# Fitting an antibody to the loops and aromatic side chains of SD3-1

How do you grip a surface that mixes oily side chains with charges, amides and exposed backbone? Covering the nonpolar parts releases water, but any polar group buried along with them needs a new hydrogen-bonding partner. That is the problem posed by this site on SD3-1, a G-type lectin S-receptor-like serine/threonine-protein kinase from Arabidopsis thaliana.

Here is the target sequence: EIQLGSKLVVGENTLWVSNNGDFALGFFNPPGLLNRFSIGIWFNSNSIPYDQRKVVWVAGAGVVVSDNSSYFELTRNGELVLFDSLLGVPVWNSKTNRFSVSSALLRDDGNLVLLKDREEIVWQSFG

And here is our starting antibody Fv: VH: QVQLQESGPGLVKPSQTLSLTCSFSGFSFSTSGYGVGWIRQPSGKGLEWLAHIYSSGITRYNPSLKSRLTISKDTSKNQVSLKITSVTAADTAVYFCARIRYDWFRGYTAMDVWGQGTLVTVSS VL: DIQMTQSTSSLSASVGDRVTITCRASQSISNWLSWYQQKPGKAVKLLIYDASNLETGVPSRFSGSGSGTDYTLTISSLQQEDFATYFCQQYNNMPLTFGQGTKLEIK

Predicted complex (target, then binder):
């Protein structure tokens, strides 16, 4: 389970992973772009090279950040925020700051969900 | 030990196609995280990036030369080839291949290992 | 295209000197910059990537710094083996472009 305040940073090889390990969420360099980065969800298999993995969801329909200090955060007020540190602005958010989000979960089906009371889905990536 | 070696014709007549091959060892294109690129340096001048290809097969070309360039790979032979069509004296240079360190998470980071270069002269 | 300018084409210094080589981009490149060393008869070597990260196996006397459009390579105490030409290269935008080089001559 992903706690409020959790953060991913461009270039750090940290990922949010589903409980069974089948899916991962993290920054990646979309094909065709030079040092531009998106947040995506992909099937997490050690037998498949990363550049051949299929991304099944991308935050903000493919918005990008361009700085290696940019980040993706589940904020303490319950929003997912993709922040471009060079521009000093968020480029995408989930708009969930009033949904009483307590945590997030990357489910074993690859669906990223935001939870109220650690139980009720109040936002989801597949939807 | 990672090594790259260029081979080419040495001399090419104007209007012909220049073919270059980069043979490499110490890494494989079956492994993600790498590419191979071509850079040239005319005598007494700076370096010019021409093209590169990633292990995935994705290619990138210098747009000023794109209509004349073709880069390809042969994964089983650990080779990357570059063709330049319709050459002129301006294509006379030392041609280098280099390994590109490319990472799903960090993107392009560097040309971390280079070959020694091969001189190609375009002359009648 | 992003043009990379190394304003000094040749620089003379003595062993033990602190040497600074500069590189300026025609627009901001967000620290997406590497430094290379080229010696006659030898393969080009990567020194610095992402503006300031020292490549494994490169002596600690080399360092990189800068931001935005202005970047520097510093050699803190010059050694005889550091006689070479030094290039910067940007990877913020295609095409990948290099500075024209700074030849470092000892003495």
């Amino acid at each position: 389970e992903i706690q409020l305040g959790s953060k991913l940073v461009v270039g750090e090889n940290t990922l949010w992973v589903s409980n069974n390990g089948d899916f991962a969420l993290g920054f990646f360099n979309p094909p065709g772009l030079l040092n531009r980065f998106s947040i995506g969800i992909w099937f997490n298999s050690n037998s498949i090279p990363y550049d051949q993995r299929k991304v099944v969801w991308v935050a903000g329909a493919g918005v990008v950040v361009s700085d290696n200090s940019s980040y993706f955060e589940l904020t303490r007020n319950g929003e997912l925020v993709l922040f471009d540190s060079l521009l000093g602005v968020p480029v995408w958010n989930s708009k969930t700051n009033r949904f009483s989000v307590s945590s997030a979960l990357l489910r074993d089906d690859g669906n990223l969900v935001l939870l109220k009371d650690r139980e009720e889905i109040v936002w989801q990536s597949f939807g | 030990q990672v090594q790259l070696q260029e081979s080419g014709p040495g001399l090419v007549k104007p209007s012909q196609t220049l073919s270059l091959t980069c043979s490499f060892s110490g890494f494989s294109f079956s492994t993600s995280g790498y590419g191979v690129g071509w850079i040239r340096q005319p005598s007494g001048k700076g370096l010019e990036w021409l093209a590169h290809i990633y292990s995935s097969g994705i290619t990138r070309y210098n747009p000023s030369l794109k209509s004349r360039l073709t880069i390809s790979k042969d994964t089983s032979k650990n080779q990357v080839s570059l063709k330049i069509t319709s050459v002129t004296a301006a294509d006379t240079a030392v041609y280098f291949c280099a390994r590109i360190r490319y990472d799903w998470f960090r993107g392009y980071t560097a040309m971390d290992v280079w070959g020694q270069g091969t001189l190609v002269t375009v002359s009648s | 295209d992003i043009q990379m300018t190394q304003s000094t084409s040749s620089l003379s210094a003595s062993v033990g000197d602190r040497v600074t080589i500069t590189c300026r981009a025609s627009q901001s490149i967000s620290n997406w910059l590497s430094w290379y060393q080229q010696k006659p008869g030898k393969a080009v070597k990567l020194l610095i990537y992402d503006a300031s990260n020292l490549e494994t196996g490169v002596p600690s006397r080399f360092s990189g710094s800068g931001s935005g459009t202005d970047y520097t390579l510093t050699i803190s105490s010059l050694q005889q083996e550091d006689f070479a030409t030094y290039f910067c290269q940007q990877y913020n935008n295609m095409p990948l472009t290099f500075g024209q080089g700074t030849k470092l001559e000892i003495k």

Binder residues carry HC for the heavy chain or LC for the light chain, and numbering runs sequentially along each chain shown. All structures and binding effects come from computer modelling, and none is measured. Each trial is built on, and compared with, the best design so far, which we call the reference.

## The heavy chain along the target's N29 to G32 loop

We begin with HC G35->W, in CDR-H1, which is computed to be neutral. Glycine makes no lasting contact, whereas tryptophan rests against target G32. Nearby, the hydrogen bond to target D51 passes from HC S55 to HC Y54, and HC Y102 loses its bond to target N29. Gains and losses may simply cancel.

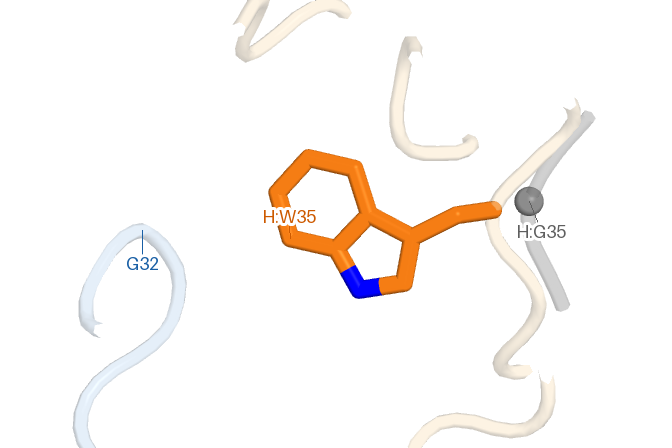
HC G35->W beside target G32, with the old residue in gray, the new one in orange and the target in blue. Each close-up shows one of several predicted models, with close polar atoms joined by dashes; a bond that most other predictions lack is treated as absent in the text.

Trial 2, HC Y102->N in CDR-H3, is computed to be strongly unfavorable. The tyrosine lies against target N29 and hydrogen-bonds to it. With asparagine, the complex cannot be modelled reliably, so we can only infer that a short amide fails to replace the ring's reach and surface.

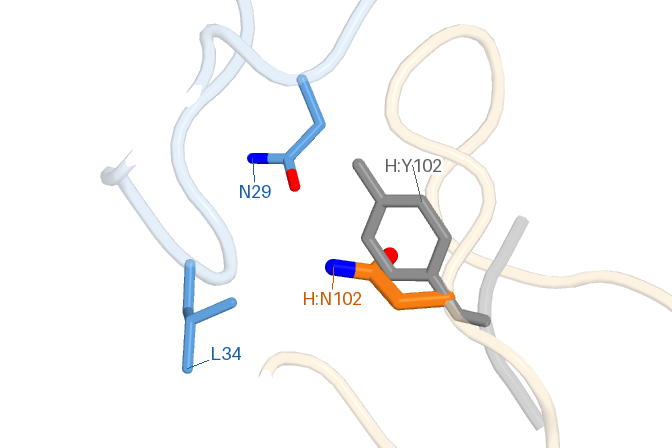
HC Y102->N with target N29 and L34.

In trial 3, HC G35->Y is computed to be strongly favorable, and it becomes the reference. Like tryptophan, tyrosine reaches target G32 where glycine cannot, but it also hydrogen-bonds to that residue's backbone. A glycine leaves its backbone accessible, and meeting it with a hydroxyl plausibly separates the two aromatic substitutions. HC Y54 also settles against target D51, which may contribute.

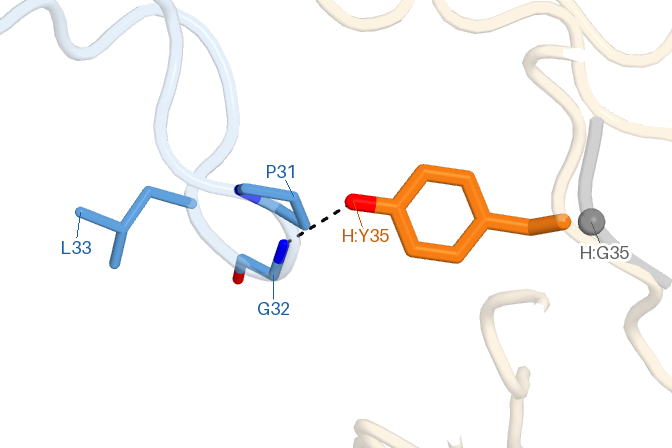
HC G35->Y with target P31, G32 and L33.

Next door in CDR-H2, trial 4 makes HC R60->D, with a computed effect that is about neutral. In the reference, arginine touches target G32 and bonds to its backbone, while aspartate has no persistent contact. Those arginine contacts appear dispensable, but the reference stands.

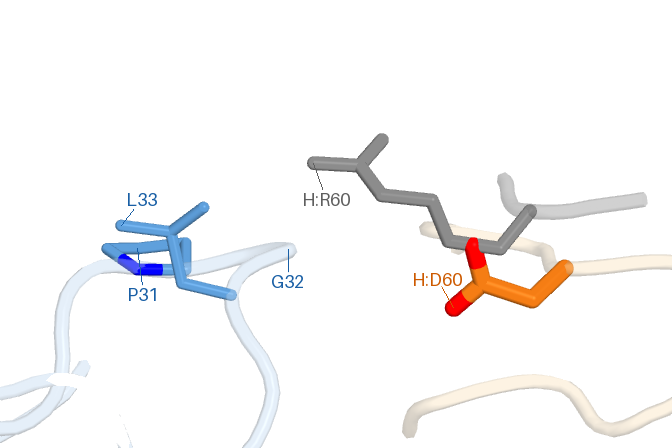
HC R60->D near target P31, G32 and L33.

Trial 5, HC R60->S, is computed to be favorable and is carried forward. Serine gives up arginine's hydrogen bond and only grazes target G32, so the contacts do not explain the gain. Perhaps a small, uncharged residue costs less to hold beside this loop than either charged one.

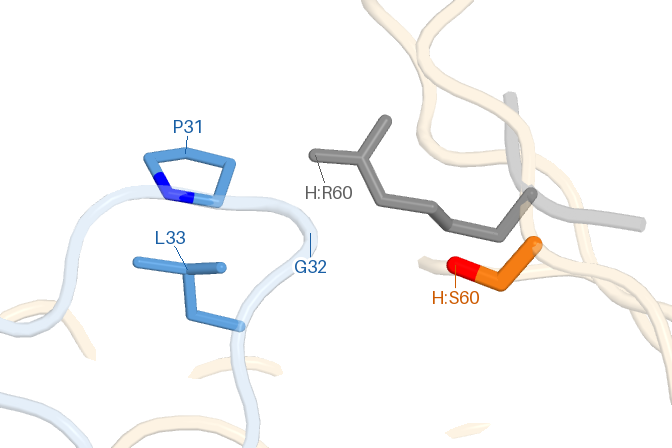
HC R60->S near target P31, G32 and L33.

## The light chain and CDR-H2

Trial 6 pairs HC I58->W with LC W32->I, and the combination is computed to be strongly unfavorable. HC position 58 contacts target P31 either way. In CDR-L1, isoleucine still touches target N35 and D67, but lacks tryptophan's contact with F37 and its hydrogen bond to D67. That loss could be responsible, as could the added bulk in CDR-H2; the pair cannot tell us which.

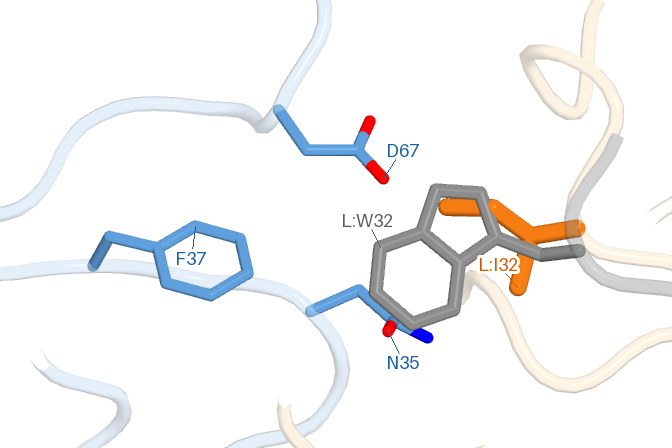
LC W32->I with target N35, F37 and D67.

For trial 7, LC M94->A in CDR-L3, the computed outcome is neutral. Methionine leans on target L34, which alanine hardly reaches. HC Y108 and LC L96 also cover that leucine, which may make the shortening tolerable.

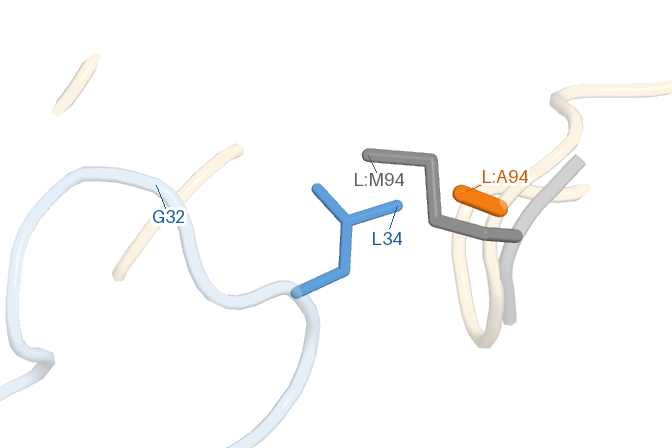
LC M94->A with target G32 and L34.

Going larger in trial 8, LC M94->Y is also computed to be neutral. Tyrosine preserves the contact with target L34 and adds a hydrogen bond to the G32 backbone. An extra bond, then, need not improve predicted binding, perhaps because it only repays the cost of displacing water. Methionine stays.

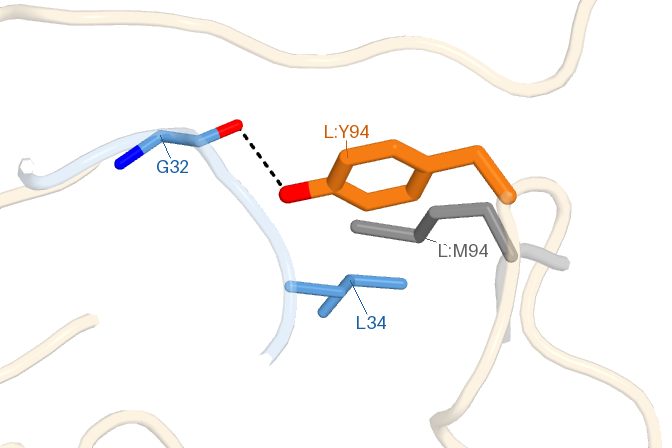
LC M94->Y with target G32 and L34.

Trial 9 combines HC S55->Y and LC W32->Y, and is computed to make little difference. The HC tyrosine contacts and hydrogen-bonds to target D51, which serine only brushes. The LC tyrosine loses target F37 but retains N35 and the bond to D67. Both substitutions may be harmless, or they may offset each other. Neither is kept.

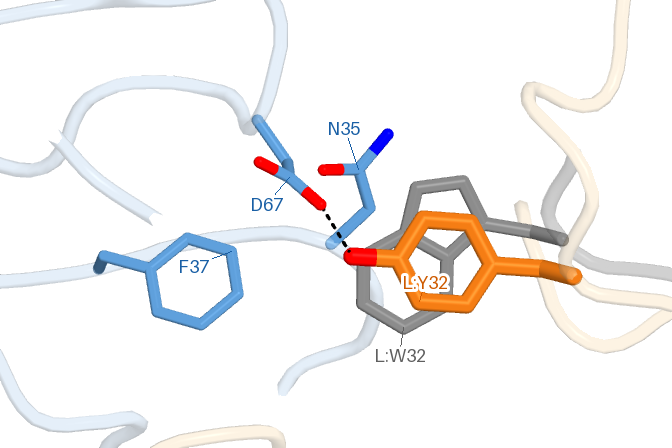
LC W32->Y with target N35, F37 and D67.

## The tip of CDR-H3, and CDR-L3

Together, HC F105->Y and HC R106->M are computed to be strongly unfavorable in trial 10. Phenylalanine sits among target N13, L15, W42 and Y50; tyrosine loses Y50 and hydrogen-bonds to R53. Methionine meets target G11, replacing arginine's glancing contacts. A hydroxyl may suit this largely nonpolar patch poorly, although either substitution could carry the penalty.

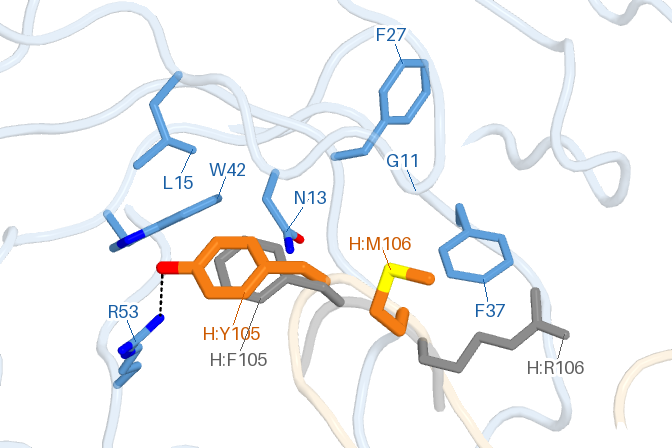
HC F105->Y and HC R106->M amid target residues including G11, L15, W42 and R53.

Trial 11, LC N92->H, is computed to be favorable and joins the reference. Asparagine hydrogen-bonds to target N35. Histidine instead bonds to the backbone of target S66 and, through its own backbone, to target R36. Bridging two loops may seat the antibody better, an idea consistent with new bonds from HC S32, HC Y108 and LC S30 to target D51, N35 and D67, respectively.

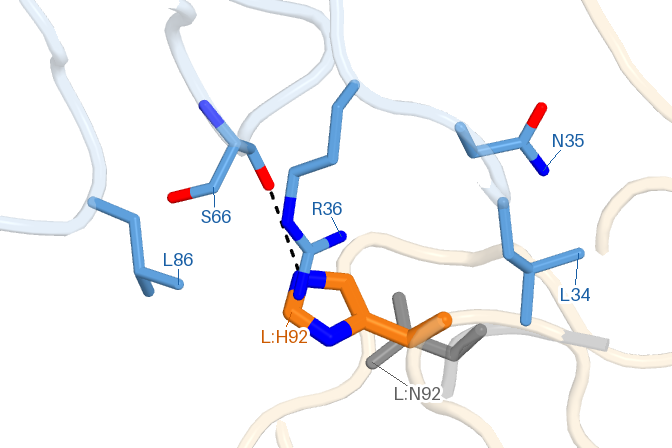
LC N92->H with target L34, N35, R36, S66 and L86.

In trial 12, HC W104->D with LC H92->V is computed to be strongly unfavorable. The tryptophan nestles among target F28, W42, Y50, D51 and V55, and pairs backbone to backbone with N29. The variant yields no trustworthy structure. Aspartate would put a negative charge among nonpolar residues and near target D51, while valine would probably break the bridge to S66. We cannot divide the effect between them.

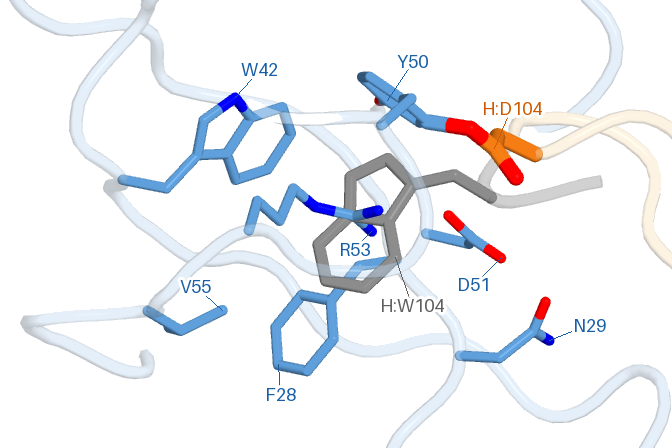
HC W104->D amid target residues including F28, W42, Y50, D51 and V55.

Trial 13 brings HC F105->M and LC N93->A, also computed to be strongly unfavorable. Methionine touches target N13 and L15 but misses phenylalanine's aromatic partners, W42 and Y50. Alanine forfeits asparagine's hydrogen bond to target R36. Either loss could matter.

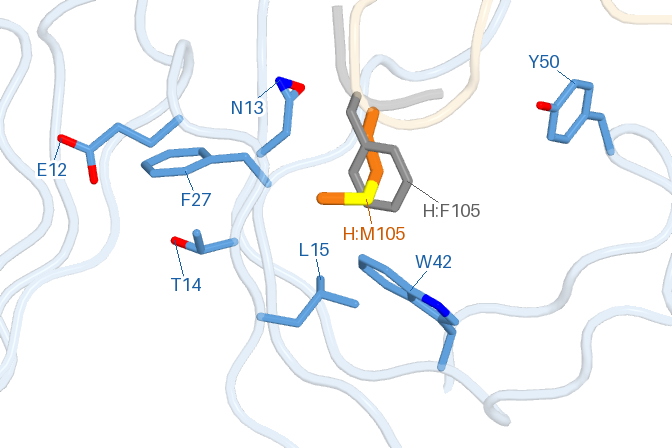
HC F105->M amid target residues including N13, L15, W42 and Y50.

On its own in trial 14, HC F105->R is computed to be strongly unfavorable. Arginine keeps contact with target L15 and W42, and hydrogen-bonds to N13 and the backbones of T14 and F27. Yet it loses target Y50, as tyrosine and methionine do. The new bonds probably cannot pay for lost aromatic packing and a partly buried charge.

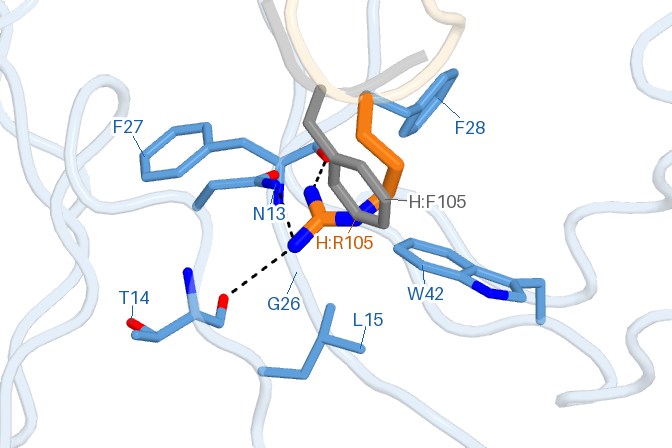
HC F105->R amid target residues including N13, T14, L15, F27 and W42.

## The interface as a whole

The best design carries HC G35->Y, HC R60->S and LC N92->H, a set computed to be strongly favorable relative to the start.

Here is its sequence: VH: QVQLQESGPGLVKPSQTLSLTCSFSGFSFSTSGYYVGWIRQPSGKGLEWLAHIYSSGITSYNPSLKSRLTISKDTSKNQVSLKITSVTAADTAVYFCARIRYDWFRGYTAMDVWGQGTLVTVSS VL: DIQMTQSTSSLSASVGDRVTITCRASQSISNWLSWYQQKPGKAVKLLIYDASNLETGVPSRFSGSGSGTDYTLTISSLQQEDFATYFCQQYHNMPLTFGQGTKLEIK

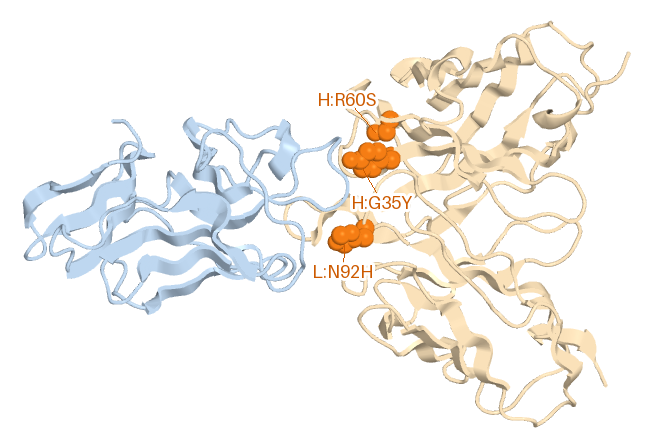
The final complex, with the target in pale blue, the binder in pale orange and the side chains that differ from the start as orange spheres.

So what does this target want? The predictions favor an aromatic CDR-H3, with HC Y102 against target N29, and HC W104 and HC F105 against target W42 and Y50. Single substitutions support HC Y102 and HC F105; the case for HC W104 rests on its contacts and a paired trial.

Around that core, they favor tyrosine at HC 35 to reach the target's G32 backbone, a small neutral serine at HC 60, and histidine at LC 92 to link target R36 and S66. More tentatively, LC 32 suits an aromatic that can donate a hydrogen bond, while LC 94 accepts small and large side chains alike. Above all, the predictions argue against trading the core's rings for charged or short polar side chains, even when the trade brings new hydrogen bonds.